A binder at this site on antibiotic biosynthesis monooxygenase must fit a chemically mixed surface, where helices and strands present aromatic and aliphatic side chains alongside hydroxyl groups and charges. The problem is to bury the nonpolar surface without crowding it or stranding polar groups away from water.

The target sequence is: MFIVHVDFDVAPQDRPHALAVLRMEVEDVRALPGCRSFAPYPDPANPSRISIVHEWETTEAFAAYAASEAFARSGEELRPLMTAPPSSRRFDATLIEDRA

The starting binder, a nanobody, is: QVQLQESGGGLVQPGGSLRLSCAASGSSISDLLVGWYRQAPGKQREPVAISISEDLFVYAEPVKGRFTISRDNAQNKVYLQMNSLKPEDTAVYYCWLADITIFSQSWGQGTQVTVSS

Folding the sequences together gives this model.
Amino acid sequence: MFIVHVDFDVAPQDRPHALAVLRMEVEDVRALPGCRSFAPYPDPANPSRISIVHEWETTEAFAAYAASEAFARSGEELRPLMTAPPSSRRFDATLIEDRA
Amino acid sequence: QVQLQESGGGLVQPGGSLRLSCAASGSSISDLLVGWYRQAPGKQREPVAISISEDLFVYAEPVKGRFTISRDNAQNKVYLQMNSLKPEDTAVYYCWLADITIFSQSWGQGTQVTVSS
């Protein structure tokens, strides 16, 4: 499975708006074929930081997200709010255990 | 803002080869997702070959073993080598790139590939 972490900063007063933009897209992204998880989070220790963790069955499914309307809509709203260079880490991972 | 320009499409007989090129301007492609999509008349655009990184590539099942994606970071270009072409490969081929970190994507204008006897 393919796991992606994206981290970016916004001004602290803009974080609720940035999270609302991402929340509006959550259902559409999770409905994409091969999406196992898509979750935006505020960093509780850094009021500027937003992290997004998403998981894909295949790298092809991840690439399809990057070509999707949901991705483009997020970009239109989020790019003007970003205050520092964002980062991304991508992992090819094997699920070992999934306990509920 | 990244701009993409495709070239290399055309008419070819079954079994033939074509090499598509995509010139990118406005940003380096080194850290980006880059790839090729295609769209046949009346169908949805579909992925063909995607370079996730310099070392990680994904190919659609119908093109595996026949198509090879590559990039030239020094010239800021992406290529698709298409061998053993079949009539079902007939489509408009689009160059595509994305920067996941800023939620940015770009599409080329497309280049027609027609495989016909």

Residues are numbered sequentially along each chain, not by an antibody scheme. All structures and outcomes are computed predictions rather than measurements. Each variant carries one binder mutation and is compared with the parent sequence, the best design up to that point.

## L56→D

Binder L56, in CDR2, only grazes target F2 and T59. L56→D makes predicted binding essentially no different, and the parent sequence stays. The aspartate holds no steady contact, suggesting that the leucine contributes little.

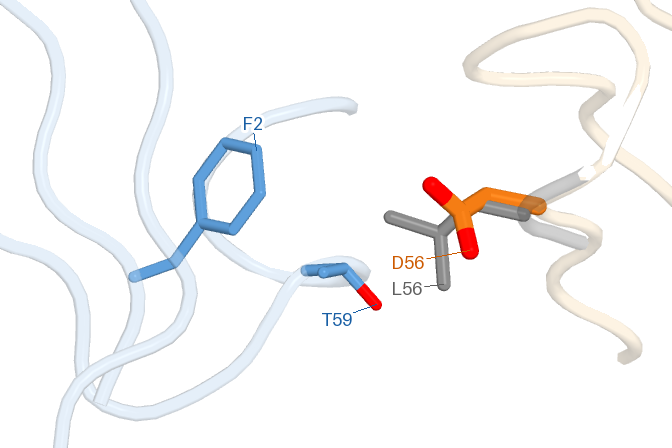
L56→D beside target F2 and T59, with the old side chain gray, the new one orange and target residues blue. Throughout, dashed lines are the polar contacts of just the one model drawn; a bond that most other predictions lack is treated as absent in the text.

## I52→T

Binder I52, also in CDR2, rests against target F62. With I52→T, predicted binding deteriorates sharply, and the mutation is dropped. No reliable pose emerges. Threonine keeps the branched shape but is smaller and more polar, so nonpolar bulk probably matters here.

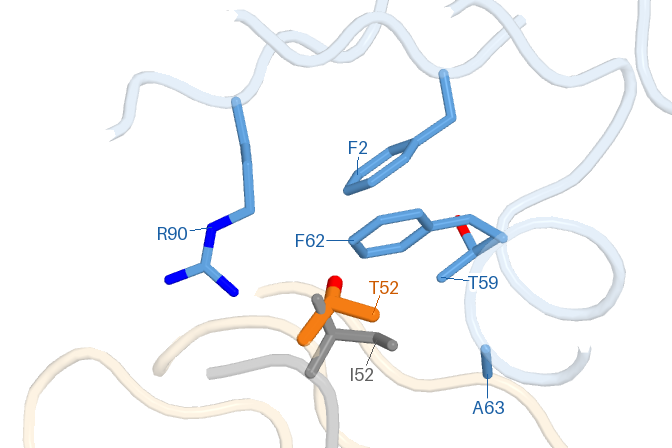
Binder I52→T near target T59, F62 and A63.

## F103→W

Binder F103, in CDR3, fills a pocket of target F8, I52, F71, S74, G75, L78 and M82, and makes a backbone hydrogen bond with target R79. F103→W is predicted to be detrimental to binding and is rejected. Tryptophan keeps these contacts and adds a hydrogen bond to target Y65, so the contacts do not explain the loss; the larger ring may strain the fit.

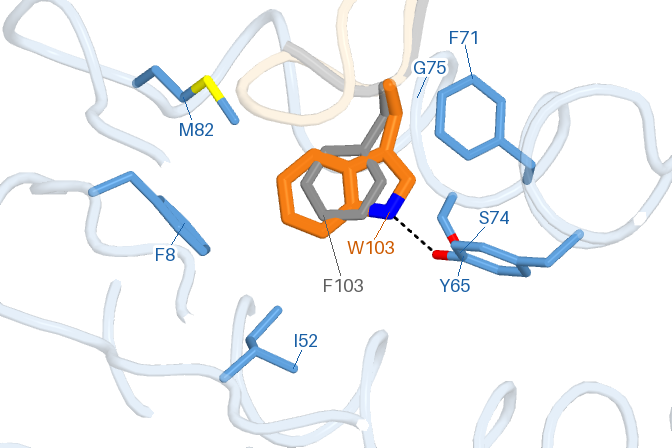
F103→W among target F8, Y65, F71 and M82.

## I102→F

Binder I102, in CDR3, lies against target R79, M82 and P86, with a backbone hydrogen bond to R79. The predicted verdict on I102→F is a loss, so isoleucine stays. Phenylalanine retains M82 and P86 but gives up both interactions with R79, perhaps because the ring displaces the loop.

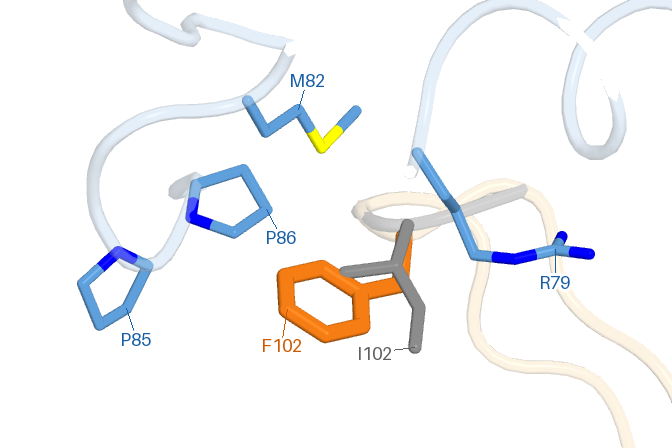
I102→F beside target R79, M82 and P86.

## V58→L

Binder V58, in CDR2, contacts target T59 and E60. The predicted effect of V58→L is that binding gets stronger, and this variant becomes the parent sequence. Leucine touches the same pair, while binder I52 gains contact with target T59. The longer side chain probably seats CDR2 better against this helix.

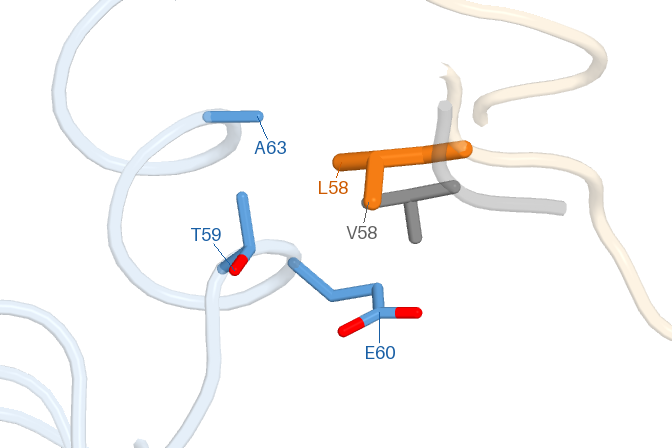
V58→L beside target T59, E60 and A63.

## F103→V

F103→V replaces the CDR3 ring that occupies the pocket between target F8, F71 and M82. It makes predicted binding much weaker and is discarded. Valine keeps the backbone hydrogen bond but reaches only target F71, S74 and G75. Binder I100 also loses target A66, and binder I102 loses target M82, suggesting that an underfilled pocket loosens the surrounding loop.

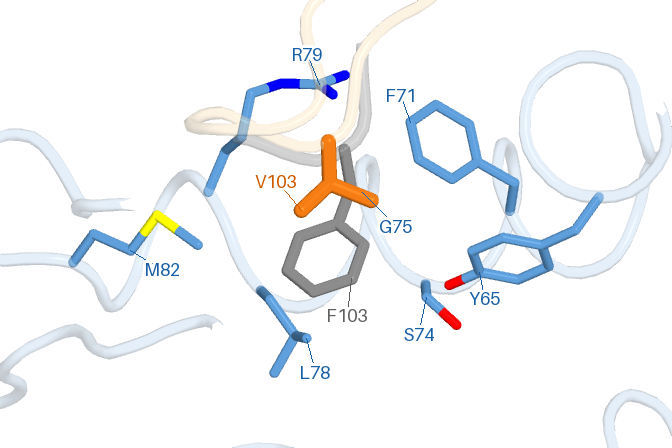
F103→V among target F71, S74, G75 and M82.

## L56→F

Binder L56 now only brushes target T59. With L56→F, modelled binding deteriorates, and the parent sequence stands. The ring does settle against T59, so the contacts leave the loss unexplained.

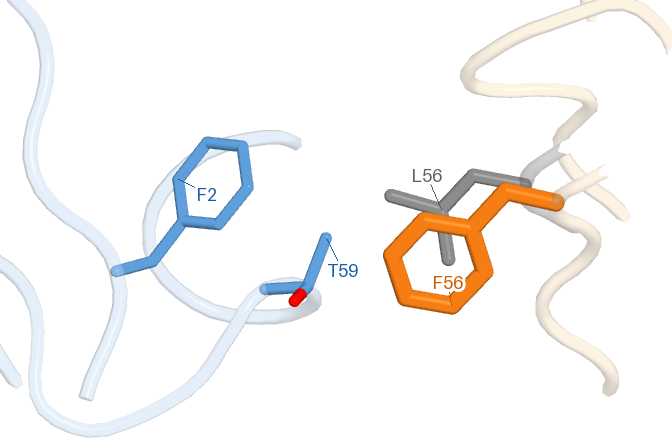
L56→F beside target F2 and T59.

## L56→H

L56→H puts a polar ring in place of the same leucine near target T59. It is expected to be detrimental to binding and is not kept. Histidine finds no stable partner, and binder I100 loses target A66. Since aspartate is tolerated and both rings are not, shape may matter more here than polarity.

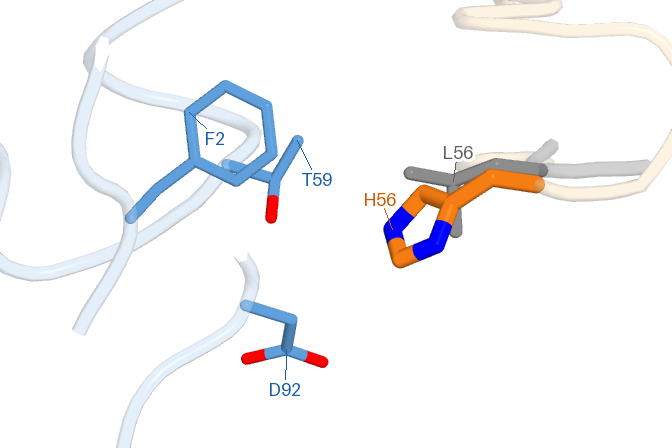
L56→H near target F2, T59 and D92.

## F103→G

F103→G removes the side chain that sits among target F8, F71, L78 and M82. The computed verdict is a large loss, and phenylalanine stays. The complex has no dependable pose. An empty pocket and a more flexible backbone plausibly deprive CDR3 of its anchor.

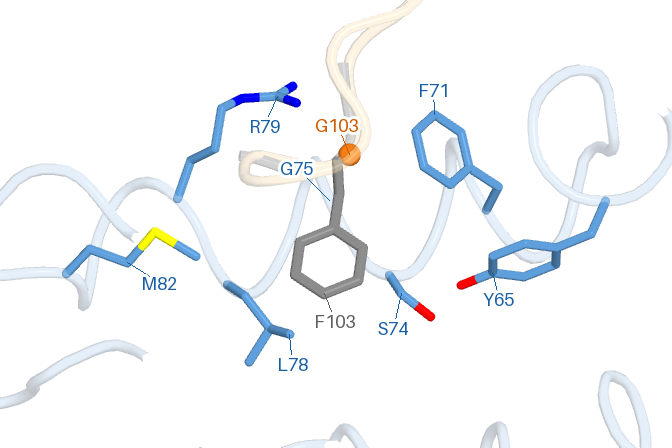
F103→G among target F71, L78 and M82.

## S53→T

Binder S53, in CDR2, has no persistent contact with the target. The expected effect of S53→T is that binding gets neither stronger nor weaker, so serine is retained. Threonine also makes no steady contact, and its extra methyl group presumably has nothing to meet.

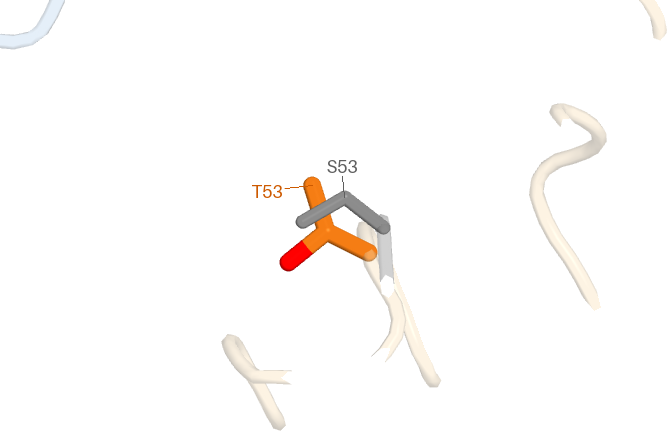
S53→T, with no target residue close enough to be drawn.

## I100→R

Binder I100, in CDR3, sits against target F62, A66 and F71. I100→R makes predicted binding far weaker and is rejected. No trustworthy pose is obtained. A long, charged side chain probably suits this nonpolar patch poorly, and nearby target R90 may repel it.

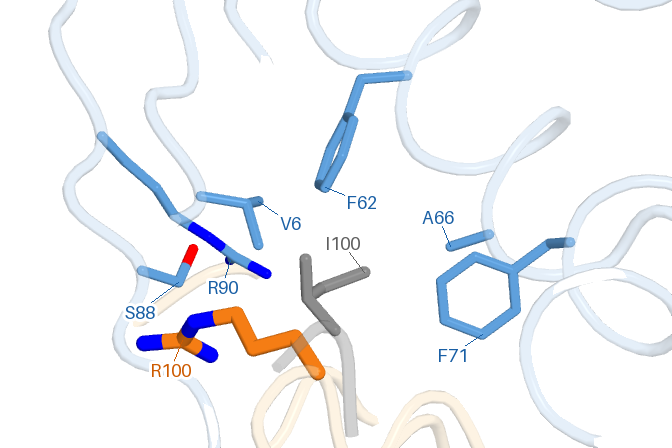
I100→R near target F62, A66, F71 and R90.

## I50→F

Binder I50, in CDR2, is in only marginal contact with target A63. With I50→F, predicted binding deteriorates greatly, and the parent sequence stays. The ring presses on A63, which does not itself explain the loss; its bulk may keep the two surfaces from closing.

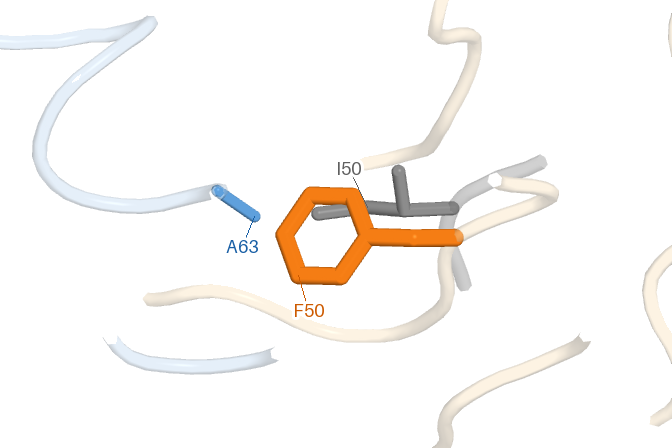
I50→F beside target A63.

## I52→D

In the parent sequence, binder I52 leans on target T59. I52→D is predicted to be very detrimental to binding and is dropped. Aspartate forms a salt bridge with target R90, and binder Y37 gains a hydrogen bond to the backbone of target A63, while binder Q105 loses its bond to the backbone of target S68. As with threonine, a polar group seems a poor substitute for nonpolar packing, even when its charge is paired.

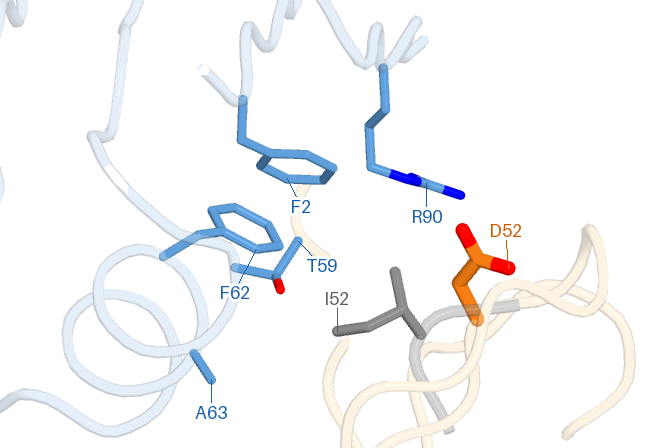
Binder I52→D near target T59, F62 and R90.

## I102→T

I102→T alters the CDR3 residue that contacts target R79, M82 and P86. The predicted verdict is neutral, and isoleucine is kept. Threonine loses M82 but preserves P86 and both interactions with R79, and binder S104 gains a hydrogen bond to that arginine. Set against phenylalanine, this suggests that a compact, branched residue that maintains the backbone bond is sufficient.

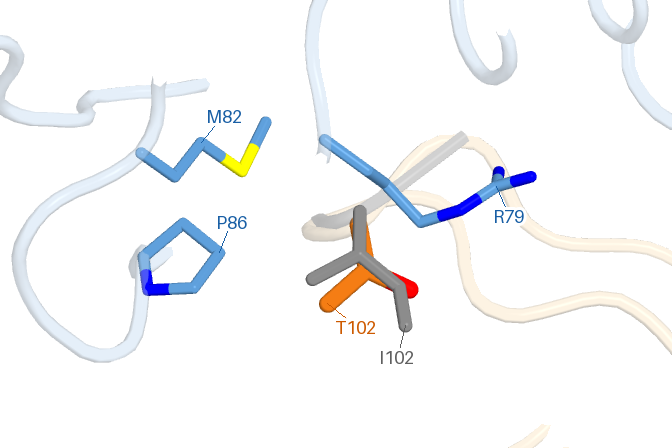
I102→T beside target R79, M82 and P86.

## S104→L

Binder S104, in CDR3, just reaches target F71 and R79. The computed effect of S104→L is that binding gets stronger, and the mutation joins the parent sequence. Leucine touches the same residues just as lightly, but binder Q105 gains a hydrogen bond to the backbone of target A66. The benefit may therefore be indirect, arising from how the loop sits.

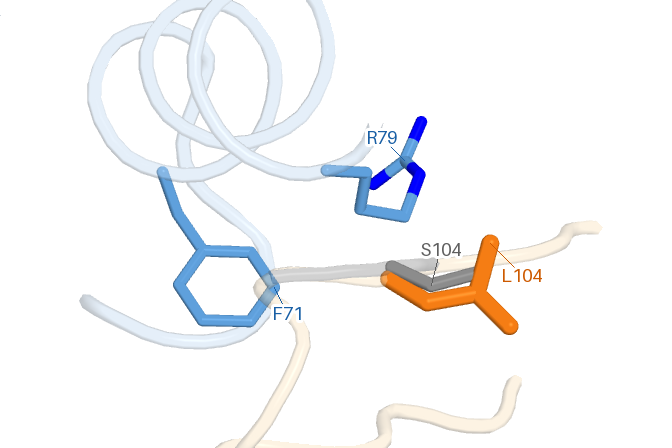
S104→L beside target F71 and R79.

## T101→P

Binder T101, in CDR3, runs along target P86, S87 and S88, where a loop enters a strand. T101→P makes predicted binding stronger and is carried forward. Proline keeps all three contacts, and binder L104 now rests on target R79. Because proline restricts backbone rotation, it may hold CDR3 in a shape that suits the site.

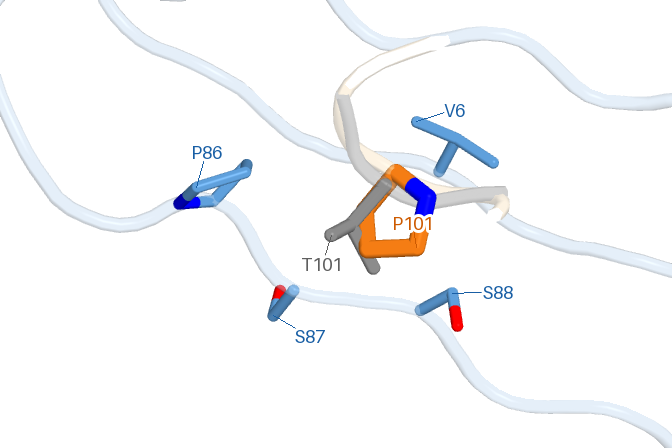
T101→P beside target P86, S87 and S88.

## L58→G

Binder L58 covers target T59 and E60. With L58→G, modelled binding deteriorates severely, so leucine stays. Glycine scarcely reaches either residue. Binder Y37 and I50 gain contacts with target A63, and binder I52 with target F2, but CDR3 loses packing against target A72, R79 and M82. Removing this support apparently shifts the whole binder.

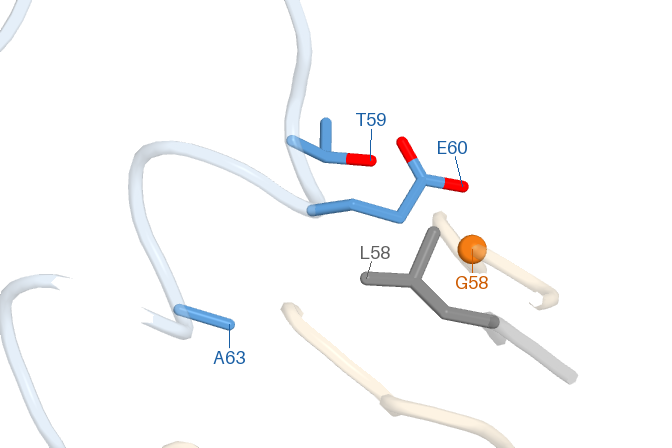
L58→G beside target T59, E60 and A63.

## I100→W

Binder I100 now contacts target F62 and F71. I100→W is expected to be detrimental to binding and is not adopted. Tryptophan keeps both and adds target V4, V6, S88 and R90, but binder P101 loses target S87 and binder F103 loses target F8. The large ring probably gains its contacts by unseating its neighbors.

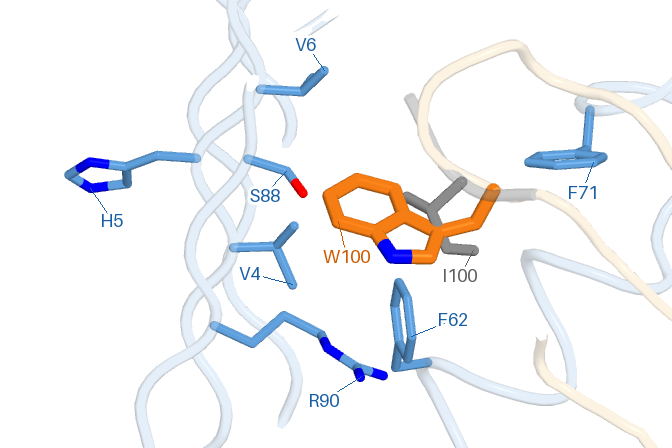
I100→W among target V4, V6, F62, F71, S88 and R90.

## L58→W

L58→W places a large aromatic ring where leucine meets target T59 and E60. The predicted verdict is a loss, and the parent sequence is unchanged. Tryptophan holds E60 but not T59; binder I50 gains target A63, while binder F103 loses target F8. Since glycine, valine and tryptophan all trail leucine, this position seems to prefer a medium aliphatic side chain.

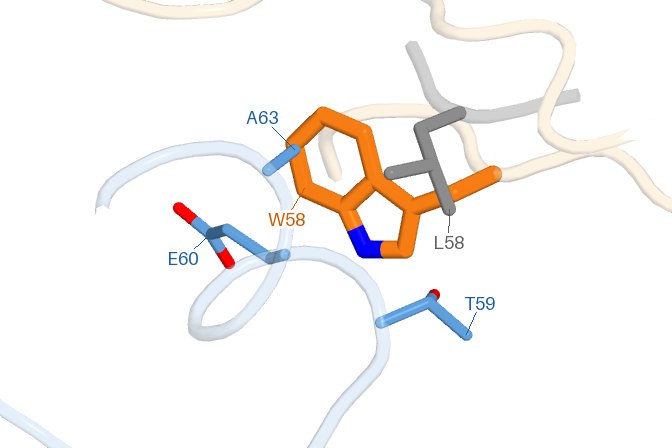
L58→W beside target T59, E60 and A63.

## The final design and what the predictions favor

The best design combines V58→L, S104→L and T101→P. It has a confidently modelled interface and is predicted to bind far better than the starting nanobody.

Its sequence is: QVQLQESGGGLVQPGGSLRLSCAASGSSISDLLVGWYRQAPGKQREPVAISISEDLFLYAEPVKGRFTISRDNAQNKVYLQMNSLKPEDTAVYYCWLADIPIFLQSWGQGTQVTVSS

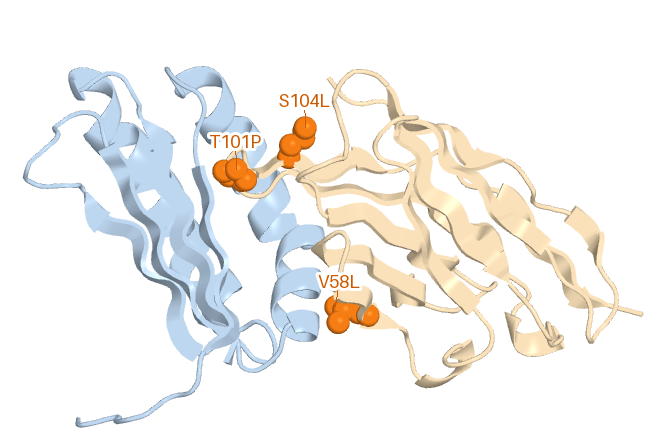
The final complex, with the target pale blue, the binder pale orange and side chains that differ from the start as orange spheres.

The predictions favor an interface centered on CDR3. Binder position 103 is best served by phenylalanine in the pocket around target F8, F71 and M82, and position 100 by isoleucine against target F62 and F71. Proline suits position 101, leucine suits 104, and position 102 accepts isoleucine or threonine, both preserving the backbone bond to target R79. In CDR2, the preference is for isoleucine at binder position 52 and leucine at 58, against the helix bearing target T59 and E60. Binder L33, Y37, W96 and Q105 also contact the target, though their preferences are untested.

The predictions disfavor smaller residues at binder positions 58 and 103, polar or charged replacements at 52, arginine at 100, and the bulky rings tried at 50, 56, 58, 100, 102 and 103. On this target, they reward well-sized nonpolar side chains that leave their neighbors seated, and an added contact or salt bridge alone is no assurance of improvement.